Q: Which surface of the target does this nanobody cover?

A: The target is the Bifidobacterium DNA topology modulation protein FlaR. The nanobody covers an acidic helix, the edge of a strand and the hydrophobic side chains between them. All structures and binding outcomes here are computed predictions, not measurements.

Q: The target sequence is: MTTIAKEAKRIAILGYSGSGKSTLARKLASDRSLPLVYLDTLHWLPHWQERSHDEASAMMDEFLDTHNSWVIEGNYRNISFERRMNEADCIIILNVNRLICLRRVLLRRLKYRNTNRPDMTVGCNDKIDAEFLAWLLWRGRSRSRAALYRSLAHRFQGKCVTL

The starting nanobody is: QGQLVESGGGLVQPGGSLRLSCADAGSTSSPGMMAWYRQAPGKERELVARINHNGRTYYADFVKGRFTISRDNAKSTLYLQMNSLKPEDTAMYYCARVAFIVVGIYEYWGQGTRVTVSA

Here is the predicted structure of the unmutated complex.
């Protein structure tokens, strides 16, 4: 559905890992000449050290304070979430089947073997272990995550699109 | 992109003072978020102080009024005035700048300057 106005200049993209949200974010940002932010780059310091929630939010707020147009991709509720949702012109939720998500994650790992992904902090290479797979298939698709997406669709029905 | 070069570290006695500088060479003059971090041996890198694009500052709890972050936009230089230094302040100090590029947010770092506080 492309009724997302061609005029939308502040686009938030949410979705399960492997749902294609980074690919969509890059295309929208390129097509509309919008700055792009991947929330994973705020959440992760090099070598998979987690950045504090307060500092990640400070970085996000700095970006939001200094830009009036953007594409922001990611789910993190602890990185200025309410501000991102409220200031977005359009909220896109990608609700893609978990097996499709798994296939895309495996293909992404092959594509970026031994290199940095464009949507991740430099120094944090893709790894696939049992903990990540459990997160991808079950924990990252929890009932609370699904409830979050339904709540957003309801709260923001005038600017939220589920794809 | 800019290149960050820290200076001003050294050996100092407890209670002493140092002023760290960070030159943001090669960058255009757009102000942005900059910060000082430190890393003691065997510990994780931790935020010391941050200054936002609008000049607002933040200090970690352990600073307790002893350090002051400031910036001279005309010189593209970030400063950290450190007073009342304690042995636990011994660490490598890093300057960091947040860059917003067309695709992504980059945080890049200088090489660091060593601060040693000992009798």
């Amino acid at each position: 559905m492309t009724t997302i106005a061609k005029e939308a200049k502040r686009i938030a993209i949410l979705g399960y890992s492997g749902s294609g949200k980074s690919t969509l974010a890059r295309k929208l940002a390129s097509d509309r000449s919008l700055p792009l932010v991947y929330l994973d780059t705020l959440h992760w310091l090099p070598h998979w050290q987690e950045r504090s929630h307060d500092e990640a939010s400070a970085m996000m707020d700095e970006f939001l304070d200094t830009h009036n147009s953007w594409v922001i991709e990611g789910n993190y509720r602890n990185i200025s979430f309410e501000r991102r949702m409220n200031e977005a012109d359009c909220i896109i939720i990608l609700n893609v089947n978990r097996l499709i998500c798994l296939r895309r994650v495996l293909l992404r790992r092959l594509k970026y073997r031994n290199t940095n992904r464009p949507d991740m902090t430099v120094g944090c290479n893709d790894k696939i272990d049992a903990e990540f797979l459990a997160w991808l298939l079950w924990r990252g698709r929890s009932r609370s995550r699904a409830a979050l997406y339904r709540s957003l669709a309801h709260r923001f029905q005038g600017k939220c699109v589920t794809l | 992109q800019g290149q960050l070069v820290e200076s001003g570290g050294g050996l100092v006695q407890p209670g002493g003072s140092l002023r760290l500088s960070c030159a943001d060479a090669g960058s255009t003059s757009s102000p942005g978020m900059m910060a000082w971090y430190r890393q003691a041996p065997g510990k994780e890198r931790e935020l010391v102080a941050r200054i936002n694009h609008n000049g607002r500052t933040y200090y970690a709890d352990f600073v307790k009024g002893r350090f002051t972050i400031s910036r001279d936009n005309a010189k593209s230089t970030l400063y950290l005035q450190m007073n009342s230094l304690k042995p636990e302040d011994t660490a490598m100090y890093y300057c960091a700048r947040v860059a917003f590029i067309v695709v992504g947010i980059y945080e890049y770092w200088g090489q660091g300057t060593r601060v040693t506080v000992s009798a």

Numbering runs sequentially along each chain, without an antibody scheme. Each trial edits the best nanobody so far, the reference. What does N52L/Y106R do?

A: Predicted affinity is about the same, so the start remains the reference. In CDR2, L52 rests against target E62, which N52 only grazes. In CDR3, neither Y106 nor R106 keeps steady contact with FlaR.

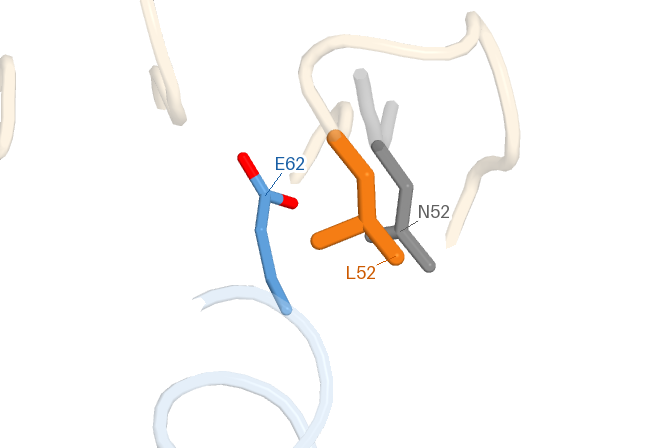
N52L beside target E62, with the old side chain gray, the new one orange and target residues blue. Dashes in these pictures mark polar contacts in a single prediction; the discussion ignores those that don't recur across predictions.

Q: What about F100R/G104F, both in CDR3?

A: Predicted affinity is far lower, and the nanobody cannot be placed with confidence. In the reference, F100 lies against target E62, F63 and H67, while G104 makes a backbone hydrogen bond with target L36. Burying a charge or crowding the strand could each be responsible.

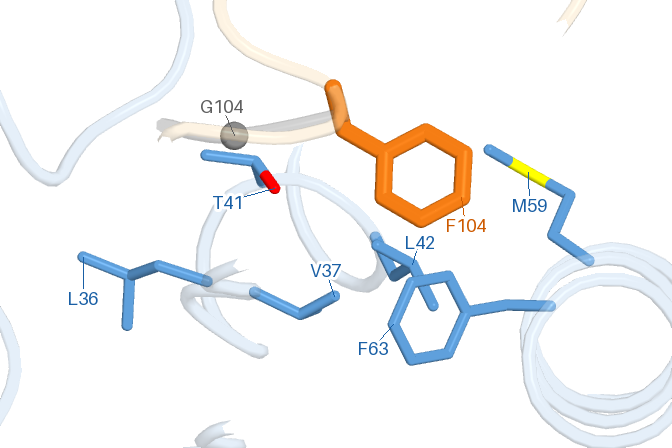
G104F among target L36, V37, L42 and F63.

Q: How does N52R/V103G fare?

A: Predicted affinity increases greatly, and this becomes the reference. R52 reaches the acidic helix, forming salt bridges with target E62 and D65 and a hydrogen bond to the backbone of D61. Where V103 only brushes target L36 and Y38, G103 pairs with their backbones, replacing the bonds from binder V102 and G104. Binder I105 also gains contact with target M59 and M60. Charge complementarity and glycine's flexibility may both contribute, but the trial does not separate them.

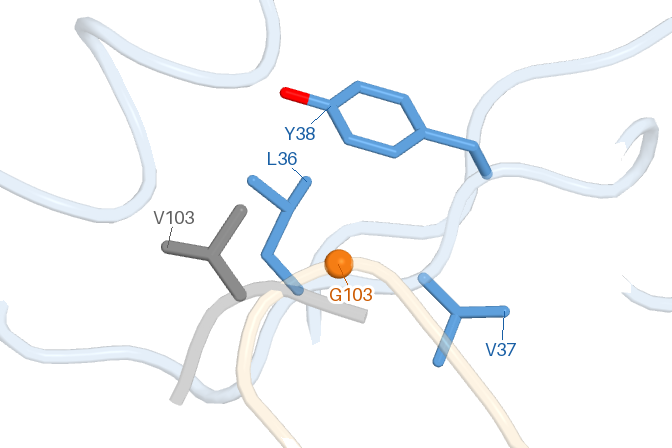
V103G alongside target L36, V37 and Y38.

Q: And V102W/G103Y?

A: The modelled interface deteriorates. Backbone bonding to target L36 shifts back from binder position 103 to 102 and 104, and binder I105 loses target M59 and M60. The larger side chains may keep the loop from lying close along the strand.

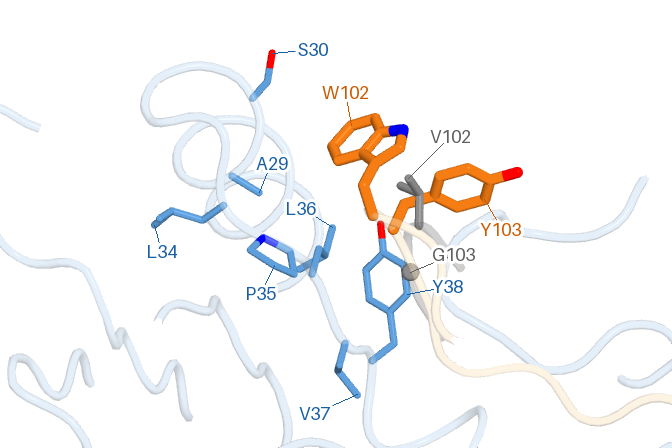
V102W/G103Y near target P35, L36, V37 and Y38.

Q: What happens with R50K/F100M?

A: It is expected to reduce affinity sharply. In CDR2, K50 trades arginine's contact with target A58 for a salt bridge to E55, but sits near the target's positive R51. M100 keeps target F63 while losing E62 and H67, so a flexible chain may fill this site less well than a ring.

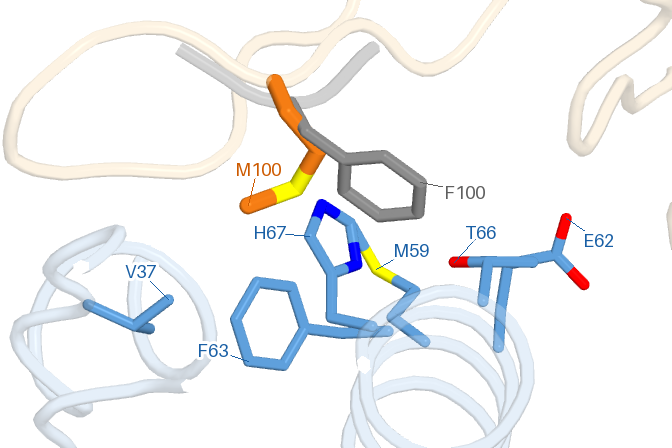
F100M facing target E62, F63 and H67.

Q: Does H53S alone change anything?

A: Predicted affinity holds roughly steady, and the reference keeps H53. Serine preserves this CDR2 position's hydrogen bonds to target E62 but gives up histidine's packing against E62, D65 and T66. That suggests the ring adds little.

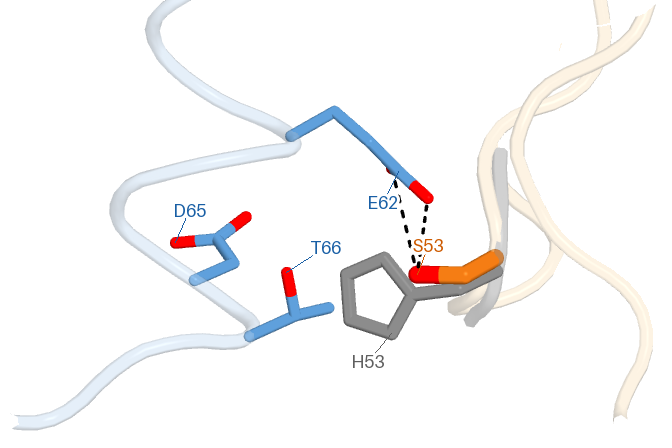
H53S next to target E62, D65 and T66.

Q: What comes of R52W/G103R?

A: Predicted affinity decreases steeply, with no reliable binding arrangement to inspect. Tryptophan cannot replace R52's salt bridges to target E62 and D65, and arginine may crowd the place where binder G103 meets the strand.

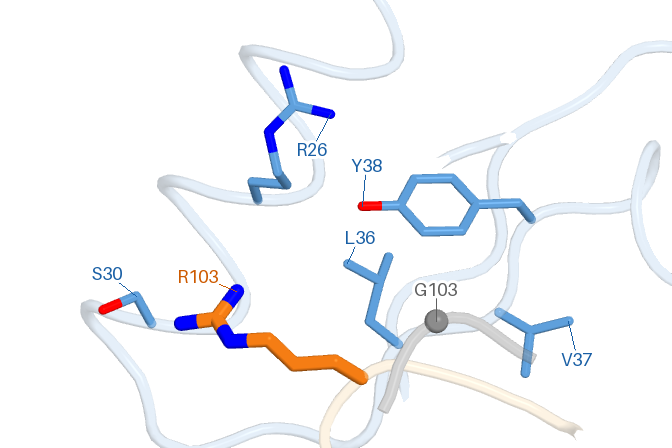
G103R near target R26, L36 and Y38.

Q: How about E107M in CDR3?

A: This edit is expected to enhance affinity, and it joins the reference. E107 has a salt bridge with target R51 but also lies near the target's negative E55. M107 packs against E55 and retains contact with M59, while binder framework residue Y37 gains a hydrogen bond to E55. Relief of repulsion and added packing apparently outweigh the lost salt bridge.

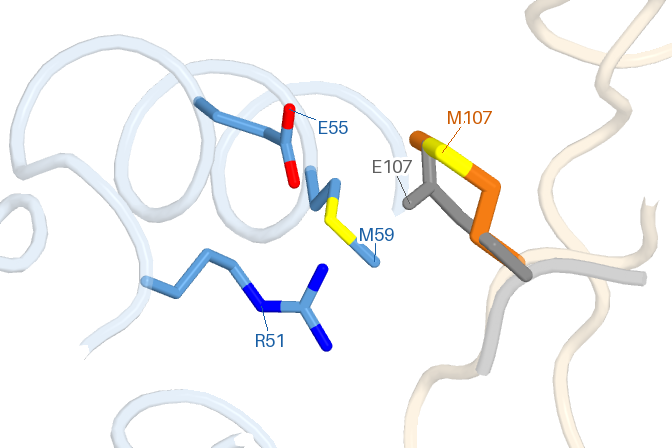
E107M among target R51, E55 and M59.

Q: What does Y58D/F100E do?

A: Predicted affinity is lower. In CDR2, Y58 only skims target D54, and D58 has no stable contact. E100 still touches target F63 and hydrogen bonds to H67, but binder R52 loses its salt bridges and its bond to target D61. Extra negative charge probably suits this acidic helix poorly.

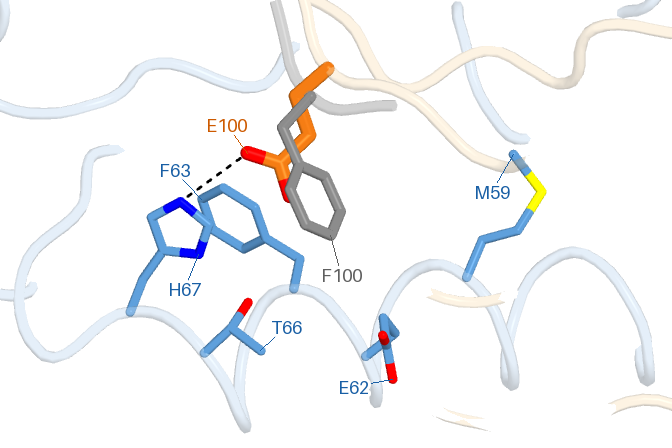
F100E beside target E62, F63 and H67.

Q: And M33K/R52Y?

A: The pair is expected to hurt badly, and the nanobody's placement becomes uncertain. In the reference, CDR1 residue M33 nestles against target A58, M59 and E62. Lysine would put a charge on that partly nonpolar patch, while tyrosine removes R52's salt bridges. Either could explain the loss.

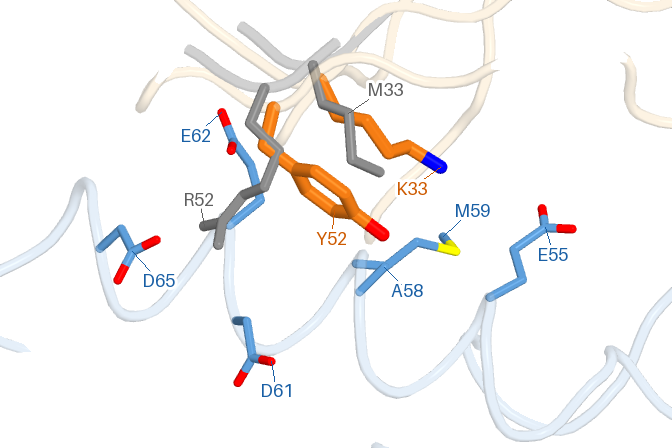
M33K/R52Y with target A58, M59, E62 and D65.

Q: What is the result of R52G/V98F?

A: The modelled interface deteriorates severely. G52 has no side chain to reach the target's acids. In CDR3, F98 presses on target M59, which V98 scarcely reaches, but binder M107 loses target E55 and M59, perhaps displaced by the ring.

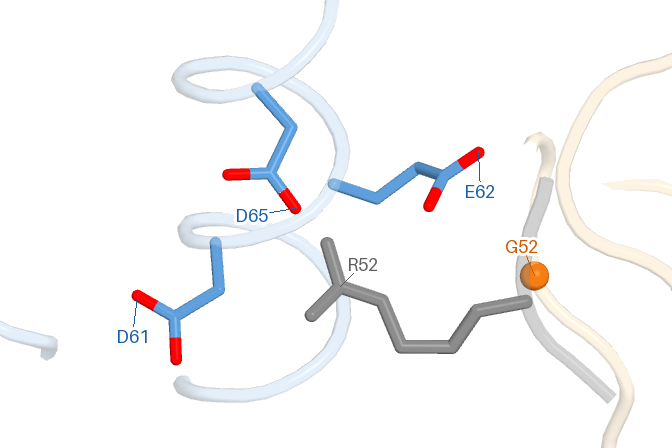
R52G opposite target D61, E62 and D65.

Q: How does R52E/F100S compare?

A: Predicted affinity is much lower. E52 places a negative charge beside target E62, where arginine forms a salt bridge. The small S100 keeps only target F63 among phenylalanine's partners. Repulsion and lost packing plausibly add up.

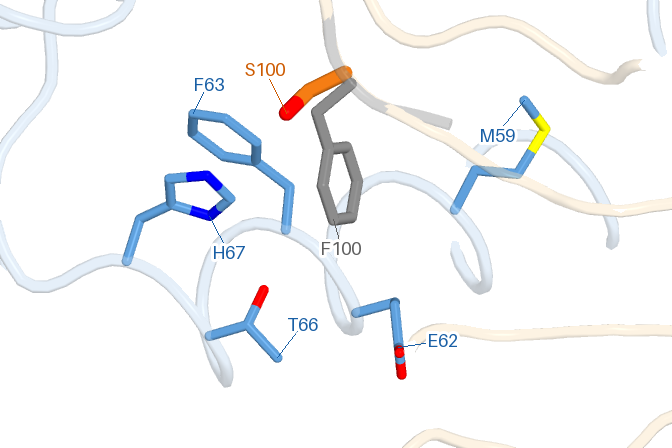
F100S near target E62, F63 and H67.

Q: What about R52N/G103V?

A: Predicted affinity decreases. N52 hardly reaches target E62, and the salt bridges vanish. V103 leans on target L36 and Y38 but lacks glycine's backbone bonds to them and to T41, while binder V102 bonds to L36 instead. Both starting residues return together, so their effects remain entangled.

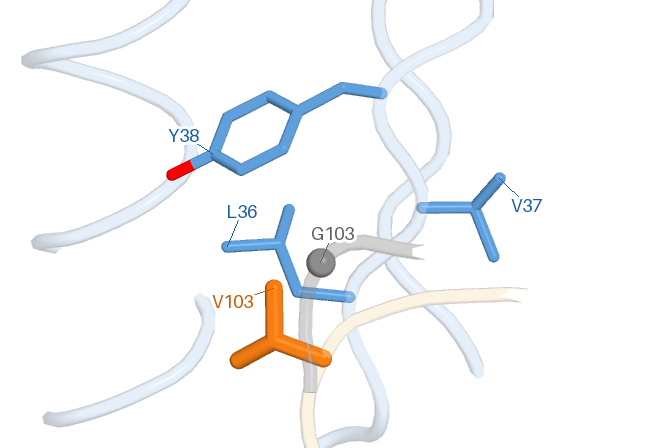
G103V alongside target L36, V37 and Y38.

Q: And Y58I/Y106F?

A: Predicted affinity is essentially unchanged, and the reference stands. I58 loses tyrosine's faint contact with target D54, and F106 grazes target T41 and M59 just as Y106 does. Both positions look peripheral.

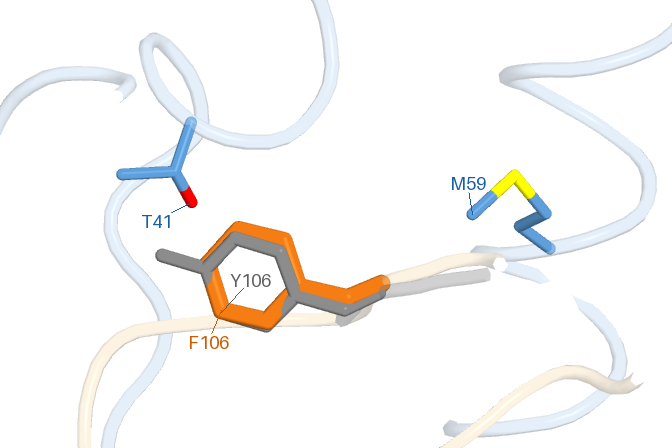
Y106F near target T41 and M59.

Q: What does F100Y/V102E do?

A: The modelled interface improves, and both edits enter the reference. F100 contacts target E62, F63 and H67, whereas Y100 lies against P35, V37 and F63 and hydrogen bonds to the backbone of L36. Tyrosine thus keeps an aromatic ring while adding a polar link to the strand. E102, like V102, only brushes target L36.

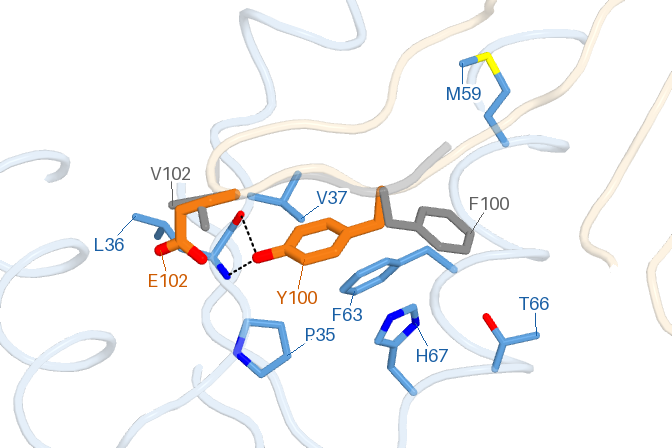
F100Y/V102E with target P35, L36, V37 and F63.

Q: What happens with Y100F on its own?

A: It is expected to reduce affinity, so Y100 stays. Without the hydroxyl, the bond to target L36 disappears and the ring returns to E62, F63 and H67. Binder E102 is present in both designs, which isolates tyrosine's advantage over phenylalanine.

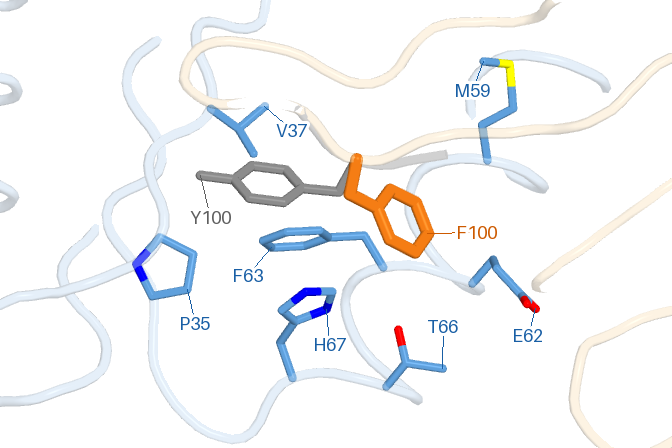
Y100F among target P35, V37, F63 and H67.

Q: How does R50I fare?

A: Predicted affinity is lower. In this reference, R50 forms a salt bridge with target D54 and rests on A58, while I50 touches E55 instead. Losing the charge pair is a likely cause. Binder Y100 also loses target P35 and L36, and binder V98 loses target M59, shifts that the local contacts do not explain.

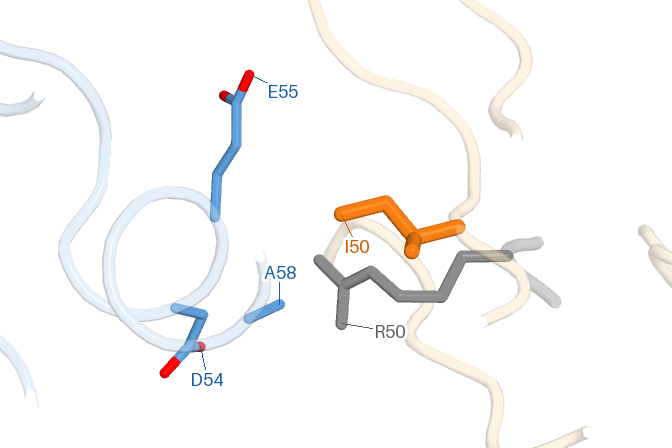
R50I beside target D54, E55 and A58.

Q: Which design ranks highest overall?

A: The one carrying N52R/F100Y/V102E/V103G/E107M. Its predicted affinity is far higher than the start's, and its interface is modelled with confidence.

Its sequence is: QGQLVESGGGLVQPGGSLRLSCADAGSTSSPGMMAWYRQAPGKERELVARIRHNGRTYYADFVKGRFTISRDNAKSTLYLQMNSLKPEDTAMYYCARVAYIEGGIYMYWGQGTRVTVSA

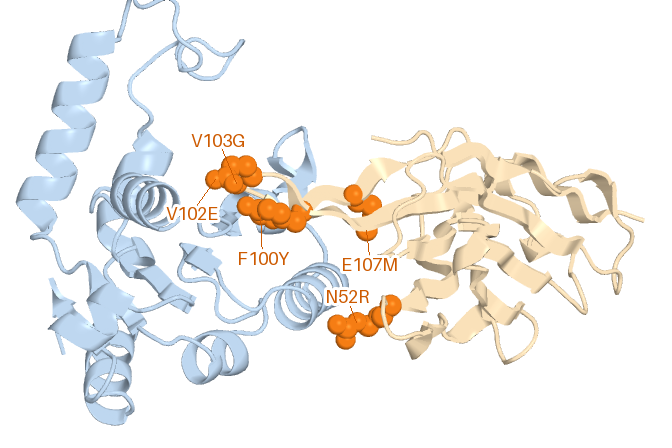
The final complex, with the target pale blue, the binder pale orange and side chains that differ from the start as orange spheres.

Q: So what does this target want from a binder?

A: Along the acidic helix, the predictions favor arginines: binder R50 for target D54, and binder R52 for target E62 and D65, although position 52 is never edited alone. Around target M59, they favor nonpolar side chains, supplied by binder M33, V98, I105 and M107. At the strand edge, they favor tyrosine at binder position 100, combining packing with a hydrogen bond, and glycine at 103, whose backbone pairs with target L36 and Y38.

Binder positions 53, 58 and 106 tolerate the substitutions tried. The predictions argue against acidic residues facing the helix, nonaromatic residues at 100 and added bulk at 103 or 104, though much of that evidence comes from paired edits.